Workshop: Shaping a Minibinder for a Bacterial Nucleoside Deaminase

The target is a bacterial nucleoside deaminase, one of a family of enzymes that remove an amino group from nucleosides. The chain shown may be one domain of a larger protein. Its sequence: MPDQIEELMARAYALARSAVAHGNHPFGALLVKDGEILVEAENEVVTTRDVTRHAETALVAKATMELDGKTLAASTLVTSTEPCIMCCGAIHWAGIGRIVFGVRAQQMVRTFDGEYRGIPCRDVFARINPEVEINGPVLENEGLQTHAEFWPEFLGR

The site is mostly helical. One part is acidic, with E149 and E153 beside A148, P152 and F154. Another runs along a helix through R11, A14, R17, S18, A21 and H22, ending at the loop residue G23. Strand residues I37 and E40 lie at the edge near R11.

The binder is an 89-residue minibinder, and this starting sequence is the first reference: SLRNLSRPVRRALRRNRRKHARLWRALERFAEKNPKLSEKELEKAFGKMLEKFLKKYGKTKDDREAARAWFDYYLPVAFENIRHARKRQ

Structure prediction before any mutation:
Amino acid sequence: MPDQIEELMARAYALARSAVAHGNHPFGALLVKDGEILVEAENEVVTTRDVTRHAETALVAKATMELDGKTLAASTLVTSTEPCIMCCGAIHWAGIGRIVFGVRAQQMVRTFDGEYRGIPCRDVFARINPEVEINGPVLENEGLQTHAEFWPEFLGR
Amino acid sequence: SLRNLSRPVRRALRRNRRKHARLWRALERFAEKNPKLSEKELEKAFGKMLEKFLKKYGKTKDDREAARAWFDYYLPVAFENIRHARKRQ
């Protein structure tokens, strides 16, 4: 179980790097049930010109078109970085039962000396659905490498 | 790490970001069209595609160095995506 979660997170990190190679931001996500990847997604914000096309929202859009509610409820979302409040809402509406994230949002923003002003996903779900199981960080130092390489250059710092 | 490159080369990375992304998508499409090529054969083809890109867009020494560093950095990611896509077929 722990080794499989780390393998799945490594895949989410590869999707995050793939997003950057596509010209987008460094975020990747996958949906897993019974050890099998059902859906993969990347951040598409730049290429779609859609600020809402995060990896998690793109994943939810694909997953809800293809999978029924029972499958979604039994699935785990594995995402490279802690979901923001927008993505938490998408995950909630999808009825996804479990979240595993790699890098804390607070740690991501430190790669460019920023201050995280969002709401931690645990706090969001504590209020809107405490039944959602949340685990993370996972392989955080590995995931931070991509953020540390991307954000300072992207922001011109 | 791409952050370890010199400032002029990092500026060239930023300047050429969209062109590098277009090359990346071309590499992916090539692999999709050639599902029977081995990874070694694909890597050789990708190298040739990089050289064509450099002839067209590698105007300065910094542009060429940036493109090569970018290519080397993302090549392992490309092959992980290719392996994953081939398993799902």

Its helices 1 and 3 make most of the contacts, helped by the loop at the start of the chain. Each design below changes the current reference, which is replaced only when a design is predicted to do better. Structures and outcomes alike come from computation, not from measured binding, so whether any design truly binds is unknown.

1. Problem: Design 1 makes the swap R14P in helix 1. The binder's R14 forms a salt bridge with the target's E153. Is it correct to say that the R14P variant outperforms the reference in predicted binding?
Solution: Incorrect; it is predicted to underperform by a wide margin, and the reference stays. The model finds no placement it trusts, so there are no new contacts to read. Proline carries no charge and tends to break helices, which probably explains the loss.

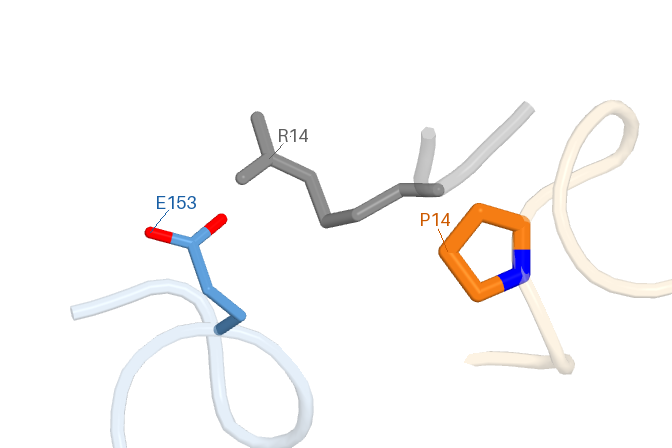
R14P at the target's E153, with the old side chain in gray, the new one in orange and the target in blue, laid onto the earlier pose. Here and below, any dashes link polar atoms that lie close in one sampled model; a bond that most other predictions lack is treated as absent in the text.

2. Problem: Design 2 makes the swap E80Y in helix 3. The binder's E80 only grazes the target's R11 and A14. True or false: E80Y would cost the binder some of its predicted binding?
Solution: True; a large loss is predicted, and the reference is unchanged. The binder's position becomes uncertain in the model. A likely reason is size: tyrosine is much bulkier than glutamate and may not fit against this helix.

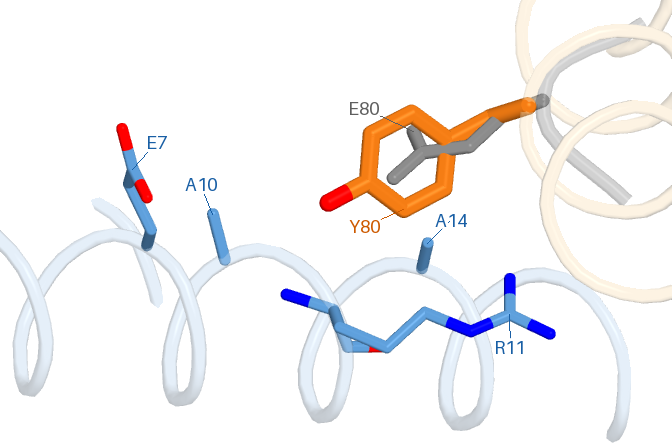
E80Y beside the target's E7, A10, R11 and A14.

3. Problem: Design 3 makes the swap Y74M, also in helix 3. The binder's Y74 lies against the target's R17, V20 and A21. What does Y74M do to predicted binding?
Solution: It weakens it severely, so the reference keeps Y74. No dependable pose comes back. Methionine is greasy and flexible but has neither tyrosine's ring nor its hydroxyl, and losing either could plausibly matter.

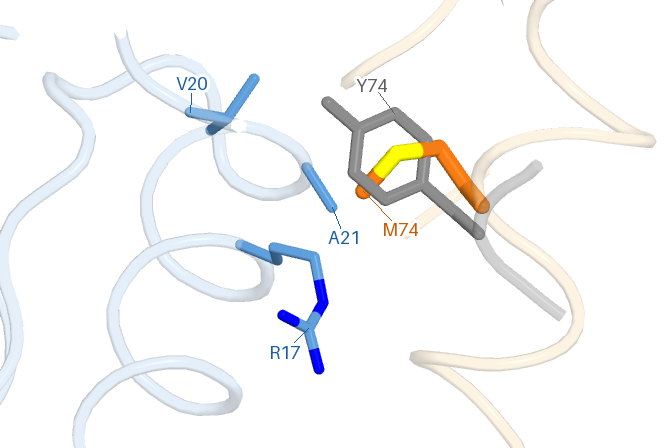
Y74M beside the target's R17, V20 and A21.

4. Problem: Design 4 makes two swaps in helix 1, R10Q and A21F. The binder's R10 forms a salt bridge with the target's E153, and the binder's A21 rests on the target's H22. Rate the pair as a modification to the binder's predicted binding.
Solution: Harmful, most likely, by a plain margin; neither swap is kept. Q10 makes only slight contact with E153. F21 covers H22 and reaches G23, but the binder's R25 loses its hydrogen bond to the backbone of H22, and Y74 loses its contact with the target's R17. The larger ring at 21 may disturb these neighbors, though the pair cannot be separated here.

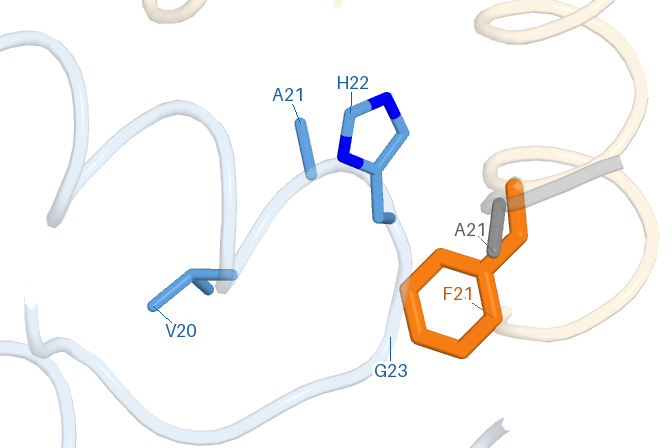
A21F beside the target's V20, A21, H22 and G23.

5. Problem: Design 5 returns to position 74 with Y74W. As before, the binder's Y74 touches the target's R17, V20 and A21. Is it correct to say that the Y74W variant outperforms the reference in predicted binding?
Solution: Incorrect; it is predicted to fall far behind, and Y74 stays. Again the model cannot settle on a pose. Tryptophan keeps an aromatic surface but is larger and lacks the hydroxyl, so aromaticity alone does not seem to be enough.

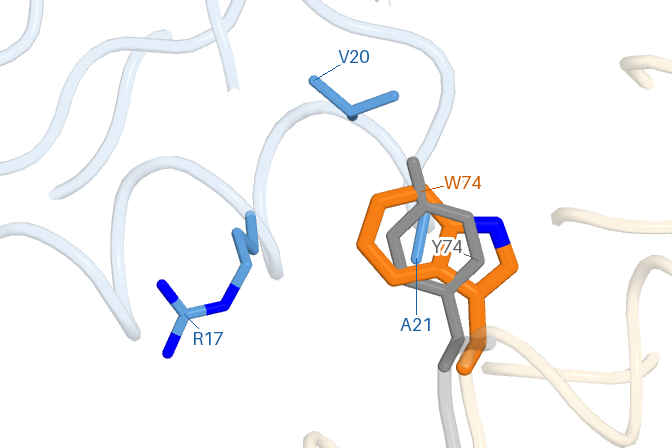
Y74W beside the target's R17, V20 and A21.

6. Problem: Design 6 pairs two helix 3 swaps, E80S and H84Q. The binder's E80 has only a light touch on the target's R11 and A14, while H84 sits against R11. True or false: the pair would cost the binder some of its predicted binding?
Solution: False; it is predicted to gain a great deal, and the reference now carries S80 and Q84. S80 forms a hydrogen bond with R11, and Q84 still rests on R11. Elsewhere, the binder's W24 reaches S18 and Y73 reaches the target's R17, while A21 loses H22 and Y74 loses V20. Small, polar S80 may suit R11 well, but the two swaps share the credit.

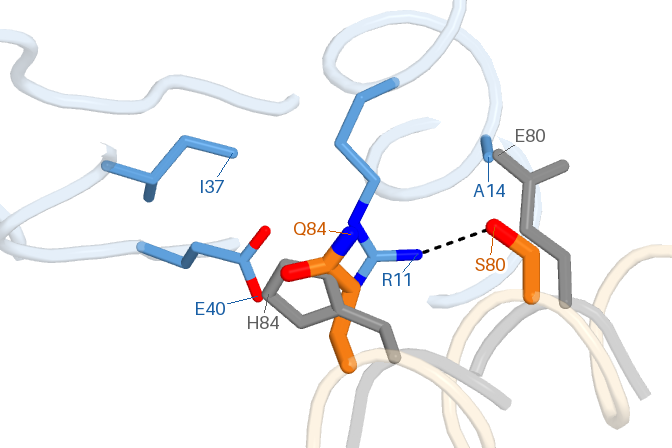
E80S and H84Q beside the target's R11, A14, I37 and E40.

7. Problem: Design 7 combines R25Q in helix 1 with S80N in helix 3. The binder's R25 lies on the target's H22 and hydrogen-bonds to its backbone; S80 hydrogen-bonds to R11. What does the pair do to predicted binding?
Solution: It weakens it greatly, and both swaps are dropped. The model offers no pose worth reading. Both new residues are polar, so polarity alone evidently does not preserve the fit; the loss of arginine's charge and reach may contribute, but the swaps are not tested apart.

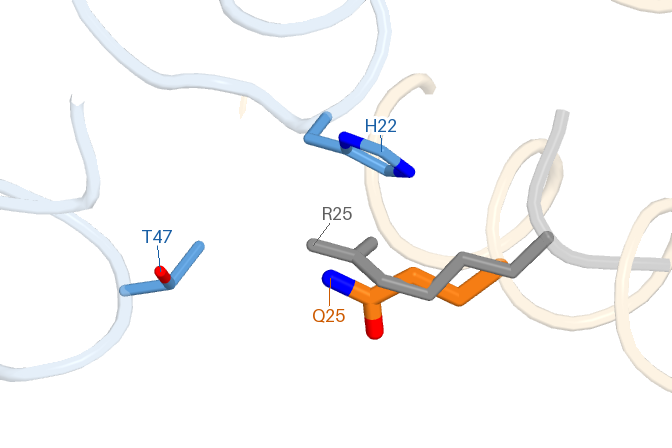
R25Q beside the target's H22 and T47.

8. Problem: Design 8 makes the swap N81Y in helix 3. The binder's N81 hydrogen-bonds to the target's R11 and S18. Rate N81Y as a modification to the binder's predicted binding.
Solution: Harmful, most likely, and heavily so; N81 remains. The predicted placement is no longer reliable. Asparagine is compact and polar, and a large ring in its place probably crowds the spot.

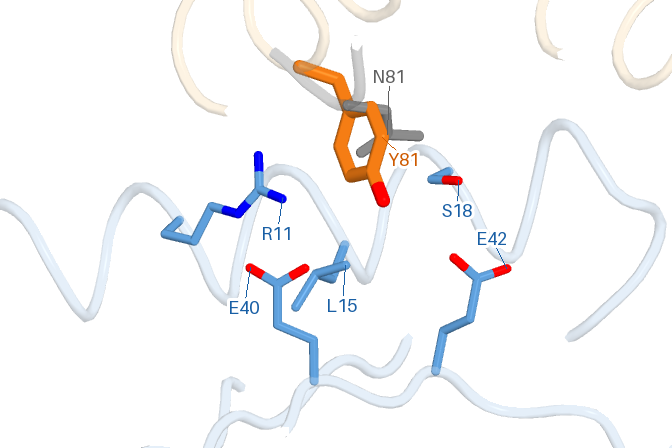
N81Y beside the target's R11, L15, S18, E40 and E42.

9. Problem: Design 9 makes the swap S80F in helix 3. The binder's S80 hydrogen-bonds to the target's R11. Is it correct to say that the S80F variant outperforms the reference in predicted binding?
Solution: Incorrect; a steep drop is predicted, and S80 stays. The model gives no trustworthy pose. Phenylalanine is bulky and has no polar group to offer R11, and tyrosine also fared badly at this position.

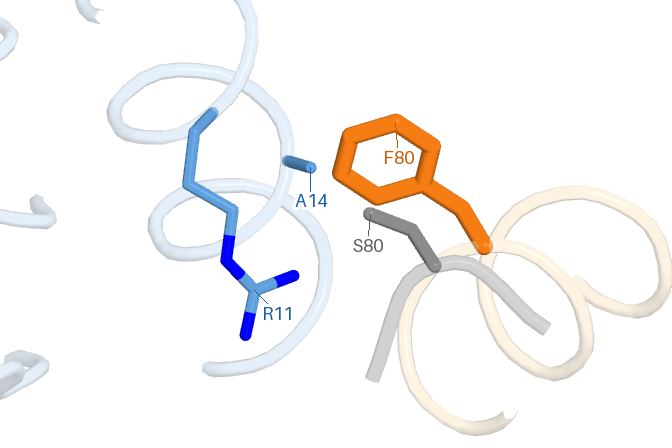
S80F beside the target's R11 and A14.

10. Problem: Design 10 combines Y73K and S80E in helix 3. The binder's Y73 hydrogen-bonds to and lies against the target's R17 and E149; S80 hydrogen-bonds to R11. True or false: the pair would cost the binder some of its predicted binding?
Solution: True; much of it is predicted to be lost, and the reference stands. K73 gains a salt bridge with E149 but gives up R17, and E80 has only marginal contact with R11 and A14. Lysine and the target's R17 are both positive, which may hurt, though the swaps come together.

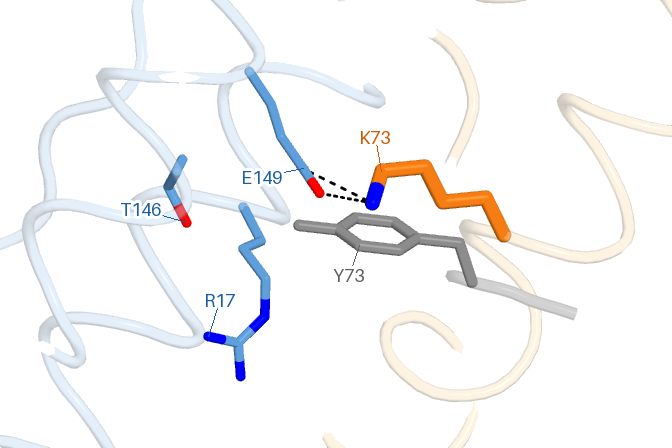
Y73K beside the target's R17, T146 and E149.

11. Problem: Design 11 makes the swap Q84E in helix 3. The binder's Q84 rests on the target's R11. What does Q84E do to predicted binding?
Solution: Nothing notable; binding is expected to hold steady, and the reference keeps Q84. E84 still rests on R11 but comes close to E40, which has the same charge. Attraction to R11 and repulsion from E40 may roughly cancel.

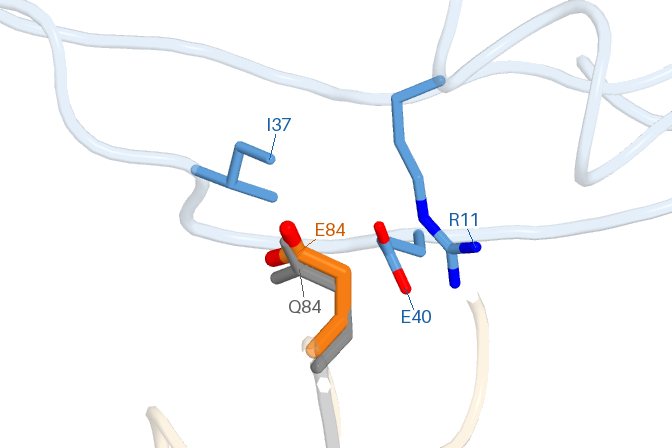
Q84E beside the target's R11, I37 and E40.

12. Problem: Design 12 makes the swap W24F in helix 1. The binder's W24 touches the target's S18, A21 and H22, and hydrogen-bonds to H22. Rate W24F as a modification to the binder's predicted binding.
Solution: Beneficial, most likely, by a plain margin; F24 joins S80 and Q84 in the reference. F24 keeps A21 and H22 but loses S18 and the hydrogen bond, while the binder's A21 regains H22. The contact list does not explain the gain; a smaller, fully nonpolar ring may simply fit better.

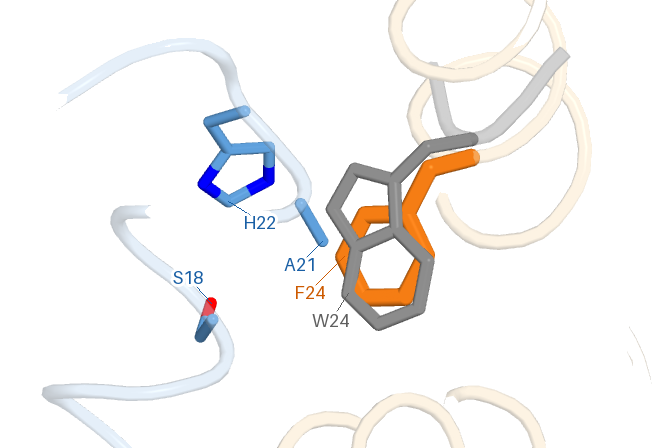
W24F beside the target's S18, A21 and H22.

13. Problem: Design 13 combines L2M in the opening loop with R10Q in helix 1. The binder's L2 is only loosely near the target's E149, and R10 forms a salt bridge with E153. Is it correct to say that the double variant outperforms the reference in predicted binding?
Solution: Incorrect; performance is predicted to be on par, so the reference is kept. M2 touches nothing lasting on the target, and Q10 has just a weak contact with E153. The binder's R14 still pairs with E153, which may be why losing one charge pair costs so little.

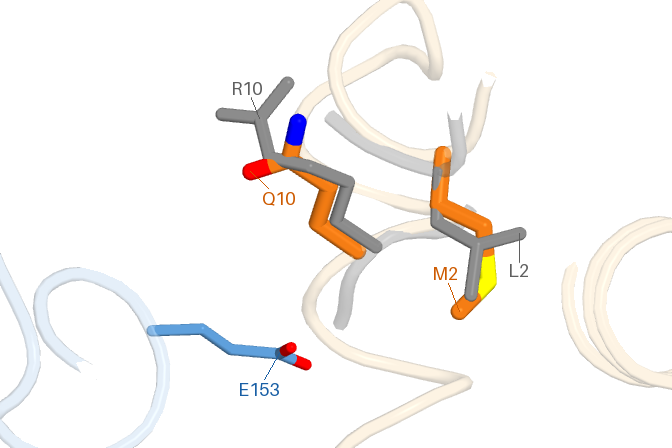
L2M and R10Q near the target's E153.

14. Problem: Design 14 combines R14E in helix 1 with S80K in helix 3. The binder's R14 forms a salt bridge with the target's E153; S80 hydrogen-bonds to R11, partly through its own backbone. True or false: the pair would cost the binder some of its predicted binding?
Solution: True; a plain loss is predicted, and both swaps are set aside. E14 lies against E153 and F154, and K80 against A14. The binder's N81 loses its hydrogen bond to R11, and Q84 loses R11 too. Each swap puts a charge near a like charge on the target, a plausible cause that cannot be divided between them.

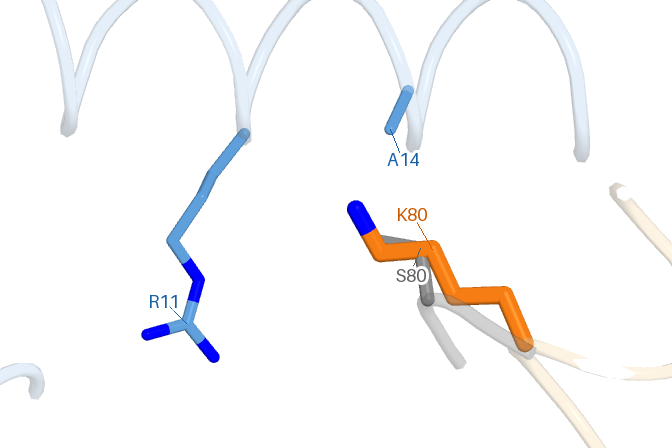
S80K beside the target's R11 and A14.

15. Problem: Design 15 combines K40A in helix 2 with Q84F in helix 3. The binder's K40 makes no lasting contact with the target, and Q84 rests on R11. What does the pair do to predicted binding?
Solution: It weakens it by a plain margin, and the reference is unchanged. A40 also stays clear of the target, while F84 covers R11, I37 and E40. More contact comes with a poorer prediction, so the contacts do not explain the result; a greasy ring beside two charged residues may be a poor match.

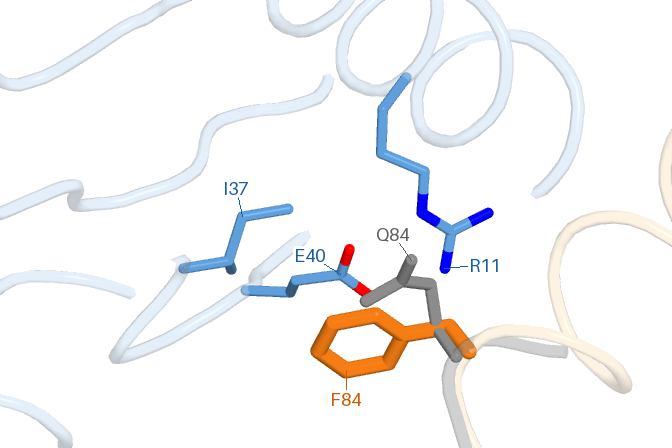
Q84F beside the target's R11, I37 and E40.

16. Problem: Design 16 combines S1D in the opening loop with N81Y in helix 3. The binder's S1 hydrogen-bonds to the target's E149, and N81 to R11 and S18. Rate the pair as a modification to the binder's predicted binding.
Solution: Harmful, most likely, and by a large margin; S1 and N81 stay. D1 sits near E149 with the same charge, and Y81 keeps only a faint contact with S18. New contacts by the binder's R3, R14 and R17 do not make up for this. Since N81Y also fails alone, the lost polar contacts at 81 probably weigh heavily.

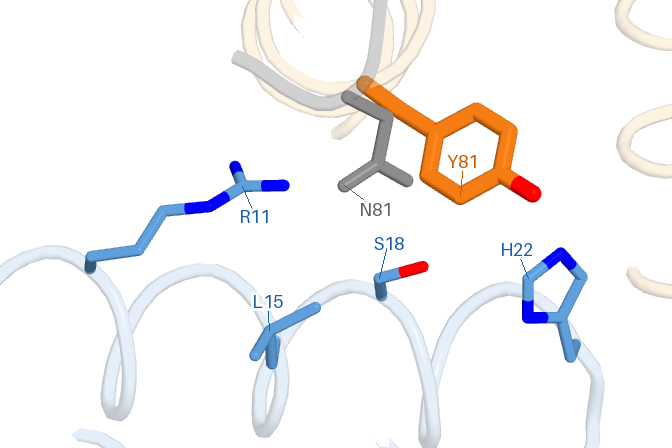
N81Y beside the target's R11, L15, S18 and H22.

17. Problem: Design 17 combines F24W in helix 1 with Y73K in helix 3. The binder's F24 covers the target's A21 and H22; Y73 hydrogen-bonds to and lies against E149. Is it correct to say that the double variant outperforms the reference in predicted binding?
Solution: Incorrect; it is predicted to do far worse, and neither swap is adopted. W24 regains a hydrogen bond to H22, and K73 forms a salt bridge with E149. Y73K appears in two sharply losing pairs, which suggests that a charge pair does not replace tyrosine's ring and hydrogen bond, though it is never tried alone.

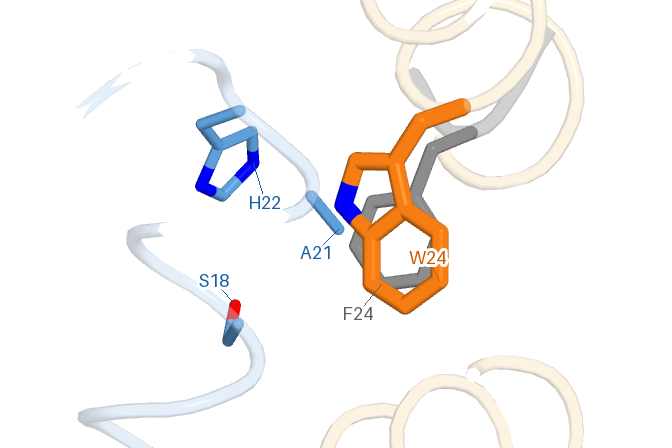
F24W beside the target's S18, A21 and H22.

The best design overall is the reference left standing: the starting binder with W24F, E80S and H84Q, predicted to be far better than the start. Its sequence: SLRNLSRPVRRALRRNRRKHARLFRALERFAEKNPKLSEKELEKAFGKMLEKFLKKYGKTKDDREAARAWFDYYLPVAFSNIRQARKRQ

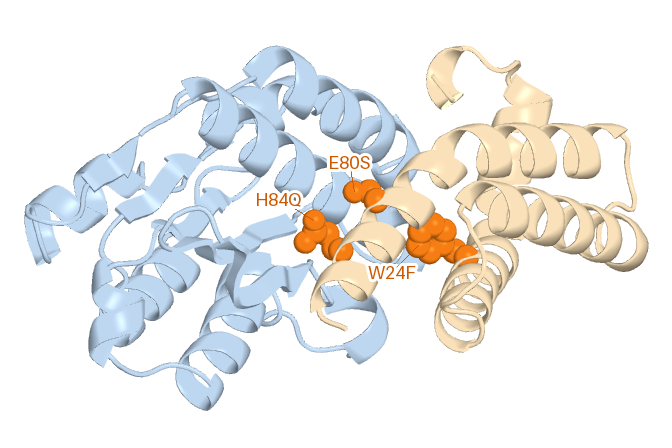
The whole final complex, with the target in pale blue, the binder in pale orange and the side chains that differ from the start as orange spheres.

What does this target want from a binder? Around the target's R11, the predictions favor small or modest polar side chains on helix 3. Serine at 80 is the best choice seen, and large aromatics there fail badly. Asparagine at 81 should stay, since tyrosine is costly. Position 84 is more forgiving: glutamine and glutamate come out level, while phenylalanine appears only in a losing pair.

Along the target's R17, A21 and H22, the predictions favor aromatic residues of the right size. Tyrosine at 74 cannot be exchanged for methionine or tryptophan, while phenylalanine beats tryptophan at 24. R25 is worth keeping, although its one replacement came with a second swap.

Facing the acidic E149 and E153, positive and polar residues make sense, but not every charge pair counts equally. R10 appears replaceable by glutamine while R14 remains. Proline at 14 is clearly to be avoided, and glutamate there looks unwise. Tyrosine at 73 seems better than lysine, despite lysine's opposite charge to E149.

In general, avoid bulk where a small polar residue already fits, avoid like charges facing each other, and do not assume that more contacts mean a better prediction.